The target is an RRM domain-containing protein from Pentapetalae, possibly a single domain of it.

Target sequence: MTNSSVYVGNLHEGVNNRVLYDILIQAGYVIDLYIPYDMETNKHKGFAFVKYETKEIADYAVKLFSDIVILYEKTLKFAISRPMTTPNIPSRPSSNRRVYGK

Starting antibody Fv, with heavy (HC) and light (LC) chains each numbered sequentially: VH: EVQLLESGGDLIQPGGSLRLSCAASGVTLSSSIMSWVRQAPGKGLEWVSIIIALGITSYADSVKGRFTISRDNSKNTLYLQMHSLRAEDTAVYYCARQEPVLALKVWGKGTTVTVSS VL: DIVMTQSPSFLSASVGDRVTITCRASQGIYSFLAWYQQKPGKAPKLLIQAAKKLQSGVPSRFSGSGSGTEFTLTISSLQPEDFATYYCQQYFGASTTFGQGTKVEIK

All structures and binding changes described here are predictions from a computational model, not experimental observations.

The first mutant, LC F92->I in CDR-L3, has much lower predicted affinity than the starting design, which remains the current lead. Phenylalanine rests against target D59, Y60 and K63 on one helix, whereas isoleucine reaches only Y60 and K63. A branched aliphatic group probably covers this surface less well than a flat ring.

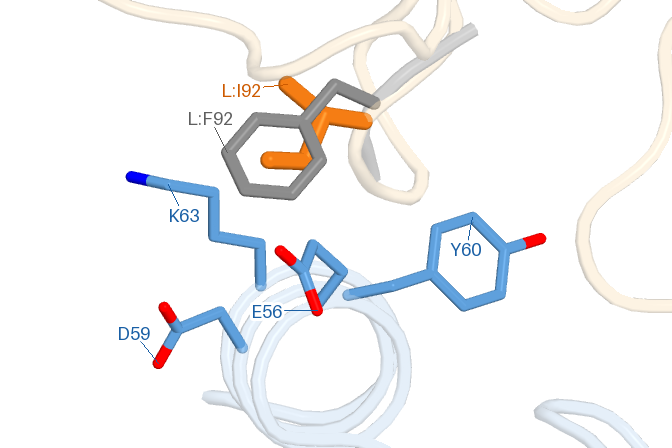
LC F92->I beside target E56, D59, Y60 and K63, with the old side chain gray, the new one orange and target residues blue. Only one of the repeated predictions is pictured each time, with dashes for its possible hydrogen bonds; a bond that most other predictions lack is treated as absent in the text.

With LC F32->L in CDR-L1, predicted binding is reduced. The original ring lies against target E56 and Y60, and leucine retains only Y60. Hydrophobicity alone appears insufficient to bridge these successive turns of the helix.

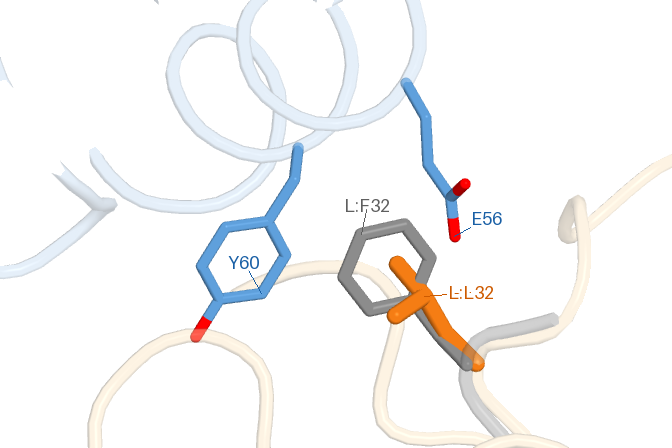
LC F32->L with target E56 and Y60.

LC F92->S sharply reduces predicted binding. Serine loses target D59 and only grazes Y60 and K63. A new hydrogen bond from HC Q98 to target Y60 does not appear to compensate for the missing aromatic surface.

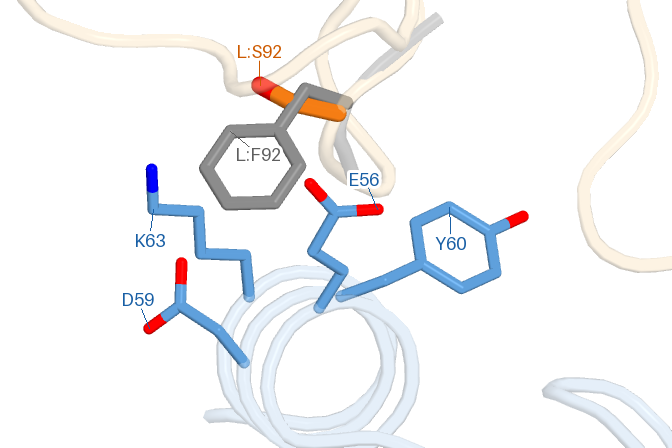
LC F92->S with target E56, D59, Y60 and K63.

Predicted affinity is far lower for HC L54->D in CDR-H2. Leucine makes a nonpolar contact with target I23, while the mutant cannot be placed reliably on the target. Putting a carboxylate against a hydrophobic residue, next to the acidic target D22, is a plausible cause.

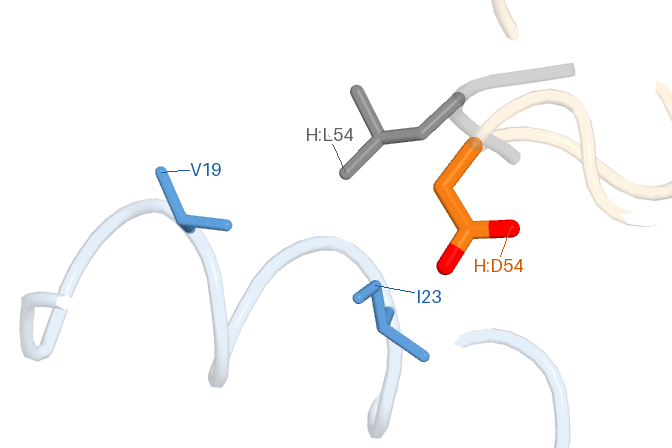
HC L54->D, overlaid on the earlier design's pose, with target V19 and I23.

LC F92->Y leaves predicted binding essentially unchanged, and the current lead is kept. Tyrosine preserves the contacts with target D59, Y60 and K63, and the backbone of LC S31 gains a hydrogen bond to target E56. Alongside the isoleucine and serine results, this suggests that the ring matters and an added hydroxyl is simply tolerated.

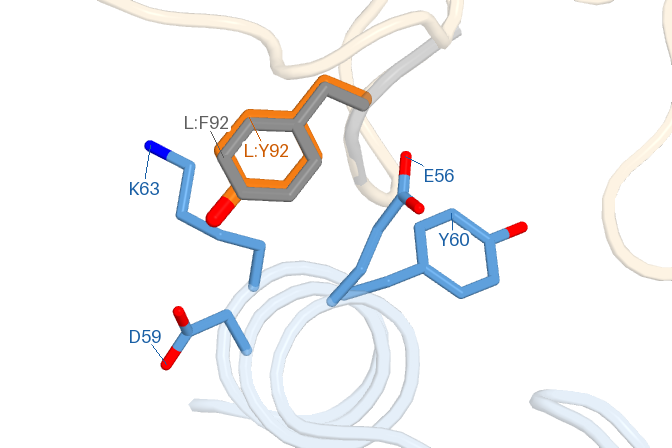
LC F92->Y with target E56, D59, Y60 and K63.

For LC G93->A in CDR-L3, predicted binding is strongly reduced. Glycine makes only glancing contact with target Y60, K63 and L64, yet the alanine mutant has no dependable modelled position. There may be no room for a methyl group, or the loop may need a backbone conformation that favors glycine.

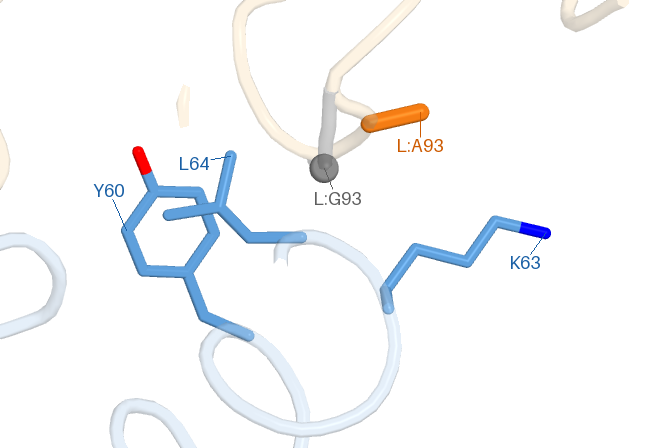
LC G93->A with target Y60, K63 and L64.

HC I33->H in CDR-H1 gives much lower predicted affinity. Histidine keeps isoleucine's contact with target Q26 and adds a hydrogen bond to that residue's backbone, but HC I56 loses its contact with target I23. Disturbed hydrophobic packing may contribute, although these changes do not clearly account for so large a drop.

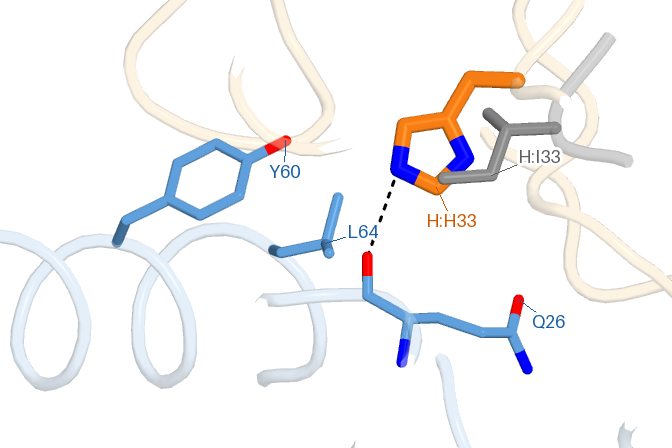
HC I33->H with target Q26, Y60 and L64.

With HC V101->G in CDR-H3, predicted binding is improved, and this mutant becomes the current lead. Valine sits against target A27 and Y60, whereas glycine only brushes Q26, A27 and Y60. The LC S31 backbone bond to target E56 appears again, though it brought no net benefit with LC F92->Y. The contacts therefore leave the gain unexplained; removing the side chain may relieve crowding or let the loop settle.

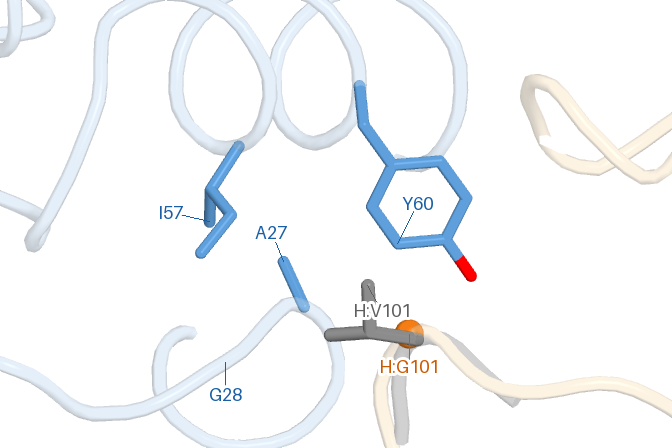
HC V101->G with target A27, G28, I57 and Y60.

Predicted binding is about unchanged by HC S58->N in CDR-H2, so the mutation is not retained. Serine and asparagine both touch I68 in a target loop, suggesting that either compact polar residue fits.

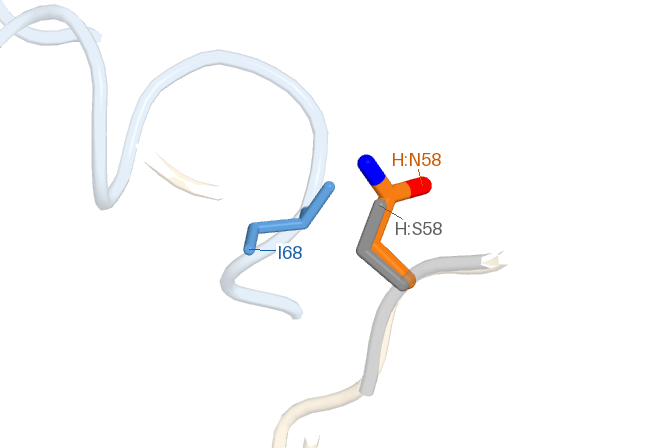
HC S58->N with target I68.

HC I33->Y also leaves predicted binding largely unchanged and is not carried forward. Tyrosine replaces packing against target Q26 with a hydrogen bond to its backbone. HC L54 gains contact with target D22, while HC P100 loses target Q26 and LC S31 loses its bond to target E56. These changes may offset one another. Histidine made a similar bond in the earlier background, so neither mutant shows an advantage from it.

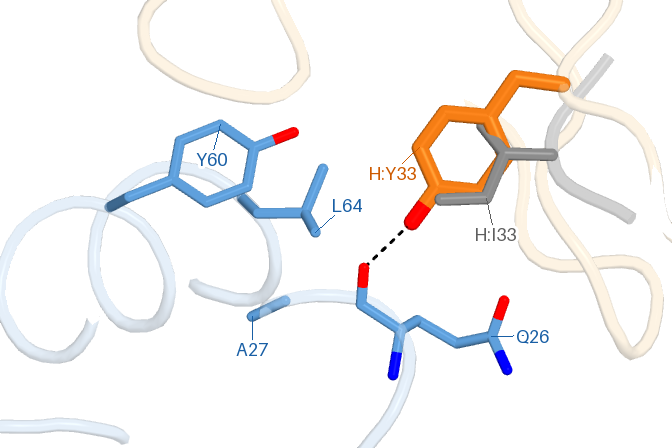
HC I33->Y with target Q26, A27, Y60 and L64.

Predicted affinity is lower with HC P100->W in CDR-H3. Proline lies against target Q26, but tryptophan only skims target Y100, near the C-terminus and outside the original site. This suggests that the binding pose shifts, perhaps because the bulky indole does not fit or proline was holding the loop in shape.

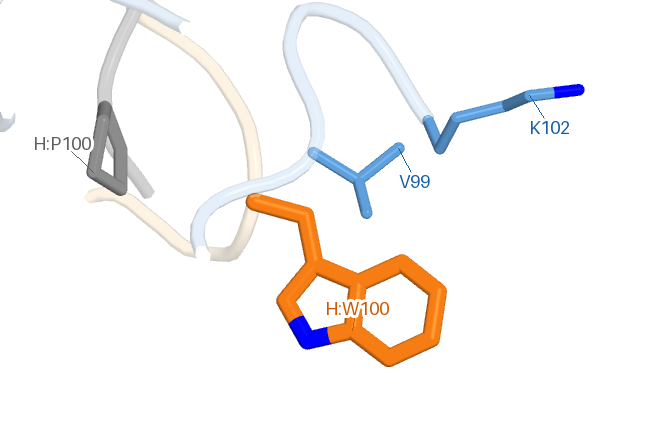
HC P100->W, with the earlier binder overlaid on the new pose, beside target V99 and K102.

LC F32->W reduces predicted binding. Tryptophan keeps the contacts with target E56 and Y60 and forms a hydrogen bond to E56, while the LC S31 backbone loses its bond to the same residue. The contacts do not fully explain the decline, but with both leucine and tryptophan faring worse, the site seems to suit phenylalanine's size and shape.

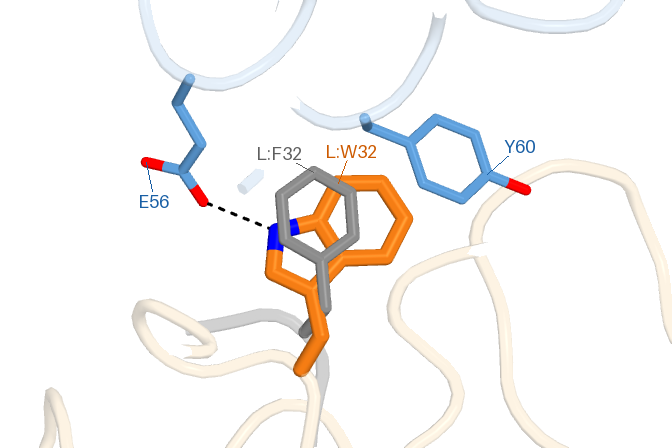
LC F32->W with target E56 and Y60.

For HC S31->Q in CDR-H1, predicted binding is effectively unchanged, and the current lead stays. Both residues make only marginal contact with target Q26. At this apparently peripheral position, the longer side chain finds no new partner.

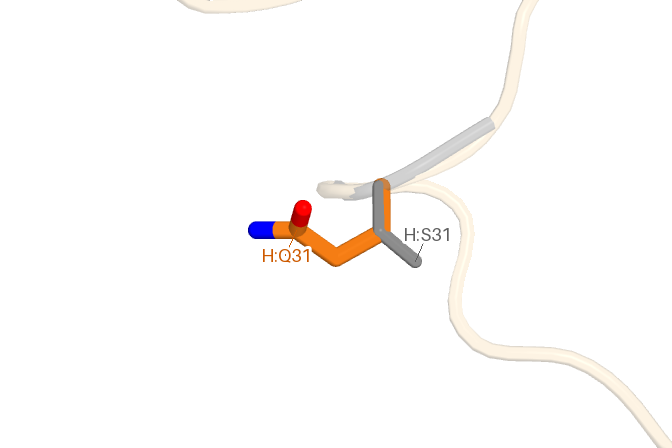
HC S31->Q, with no target residue close enough to be drawn.

LC Y30->F in CDR-L1 lowers predicted affinity. The ring still contacts target E56 and D59, but the hydrogen bonds that tyrosine makes to target K55 and D59 in the current lead are gone. Because only the hydroxyl is removed, these bonds to a charged patch are the likely source of tyrosine's advantage.

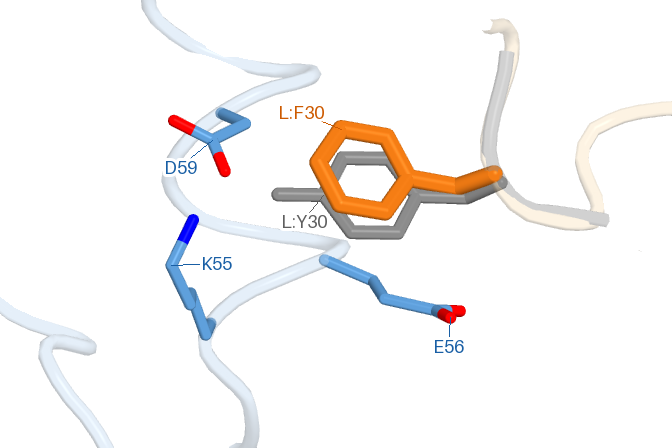
LC Y30->F with target K55, E56 and D59.

Predicted binding is reduced by HC S58->Y. Like serine and asparagine, tyrosine contacts target I68, so its extra bulk adds no partner. The LC S31 bond to target E56 also disappears. The large ring may displace the binder slightly, though the contacts do not establish this.

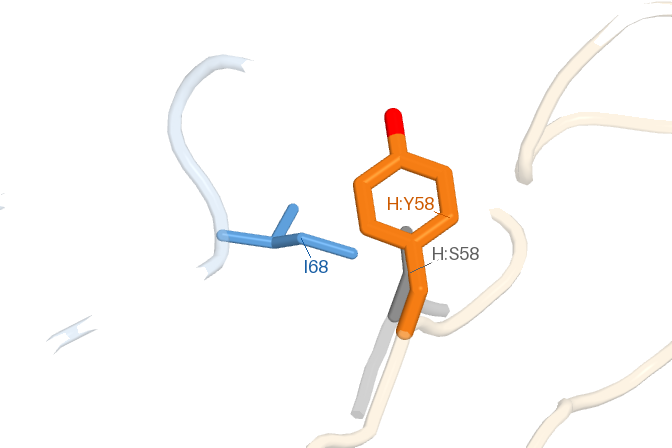
HC S58->Y with target I68.

HC I52->K in CDR-H2 results in far lower predicted affinity. Isoleucine rests against target F65, and with lysine the model finds no reliable arrangement of the complex. Burying a charge beside this hydrophobic patch is probably costly.

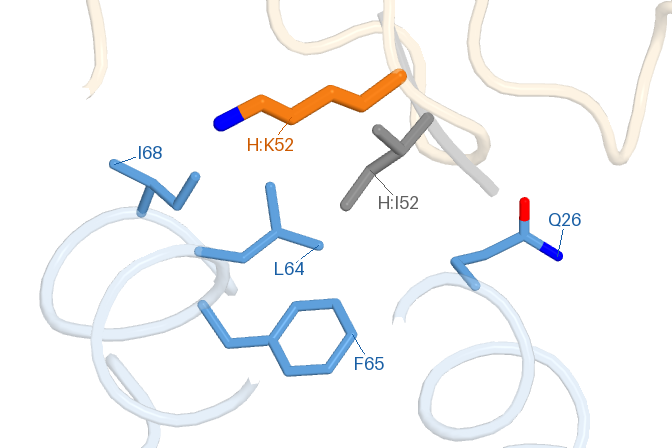
HC I52->K with target Q26, L64, F65 and I68.

With LC A94->S in CDR-L3, predicted binding is roughly unchanged, and alanine is kept. Both small residues contact target L64. Elsewhere, HC I52 trades target F65 for Q26 and L64, and LC S31 loses its bond to target E56. The interface appears to absorb the hydroxyl through rearrangements with little net effect.

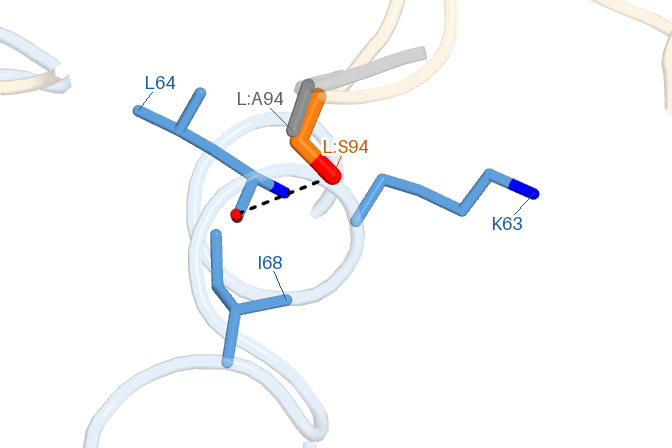
LC A94->S with target K63, L64 and I68.

HC I52->L gives higher predicted affinity and becomes the current lead. Leucine keeps the contact with target F65 and extends to L64, while the backbone of neighboring HC A53 gains a hydrogen bond to target Q26. Leucine branches farther from the backbone than isoleucine, which may let it fit the nonpolar patch better and bring the loop closer, without lysine's charge.

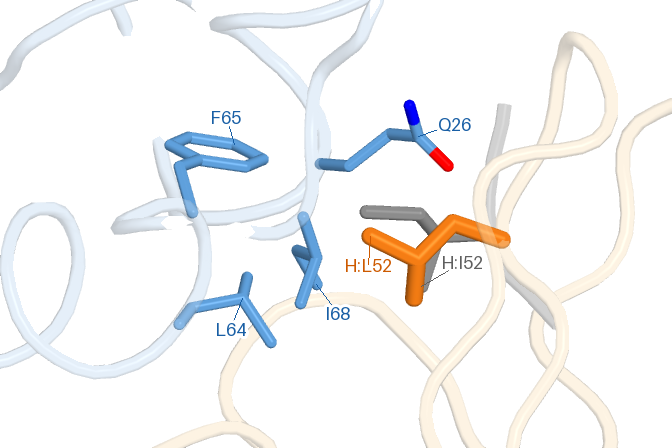
HC I52->L with target Q26, L64, F65 and I68.

The best design overall combines HC V101->G and HC I52->L. Its predicted binding is greatly improved over the start, and its interface is modelled with confidence.

Final sequence: VH: EVQLLESGGDLIQPGGSLRLSCAASGVTLSSSIMSWVRQAPGKGLEWVSIILALGITSYADSVKGRFTISRDNSKNTLYLQMHSLRAEDTAVYYCARQEPGLALKVWGKGTTVTVSS VL: DIVMTQSPSFLSASVGDRVTITCRASQGIYSFLAWYQQKPGKAPKLLIQAAKKLQSGVPSRFSGSGSGTEFTLTISSLQPEDFATYYCQQYFGASTTFGQGTKVEIK

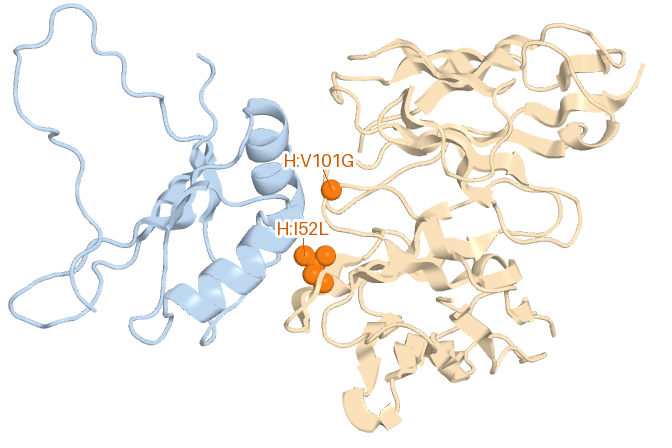
The final complex, with the target pale blue, the binder pale orange and the side chains that differ from the start as orange spheres.

The predictions favor a binder that covers two neighboring surfaces of this target. On the helix carrying target E56, D59, Y60 and K63, they favor aromatic side chains: tyrosine at LC 30, whose hydroxyl bonds to target D59, phenylalanine at LC 32, and phenylalanine or tyrosine at LC 92. On the nonpolar surface formed by target I23, L64, F65, I68 and V69, they favor leucine at HC 52 and HC 54, accompanied by HC I56, which was not varied. Target Q26 is held by HC P100 and by HC A53, including a backbone hydrogen bond.

Around these contacts, the predictions favor small residues: glycine at HC 101 and LC 93, alanine or serine at LC 94, and serine or asparagine at HC 58. They argue against charge at HC 52 or HC 54, loss of the ring at LC 32 or LC 92, histidine at HC 33, tyrosine at HC 58, and tryptophan at HC 100 or LC 32. An extra hydrogen bond alone does not reliably improve predicted binding, and side-chain fit appears to matter more.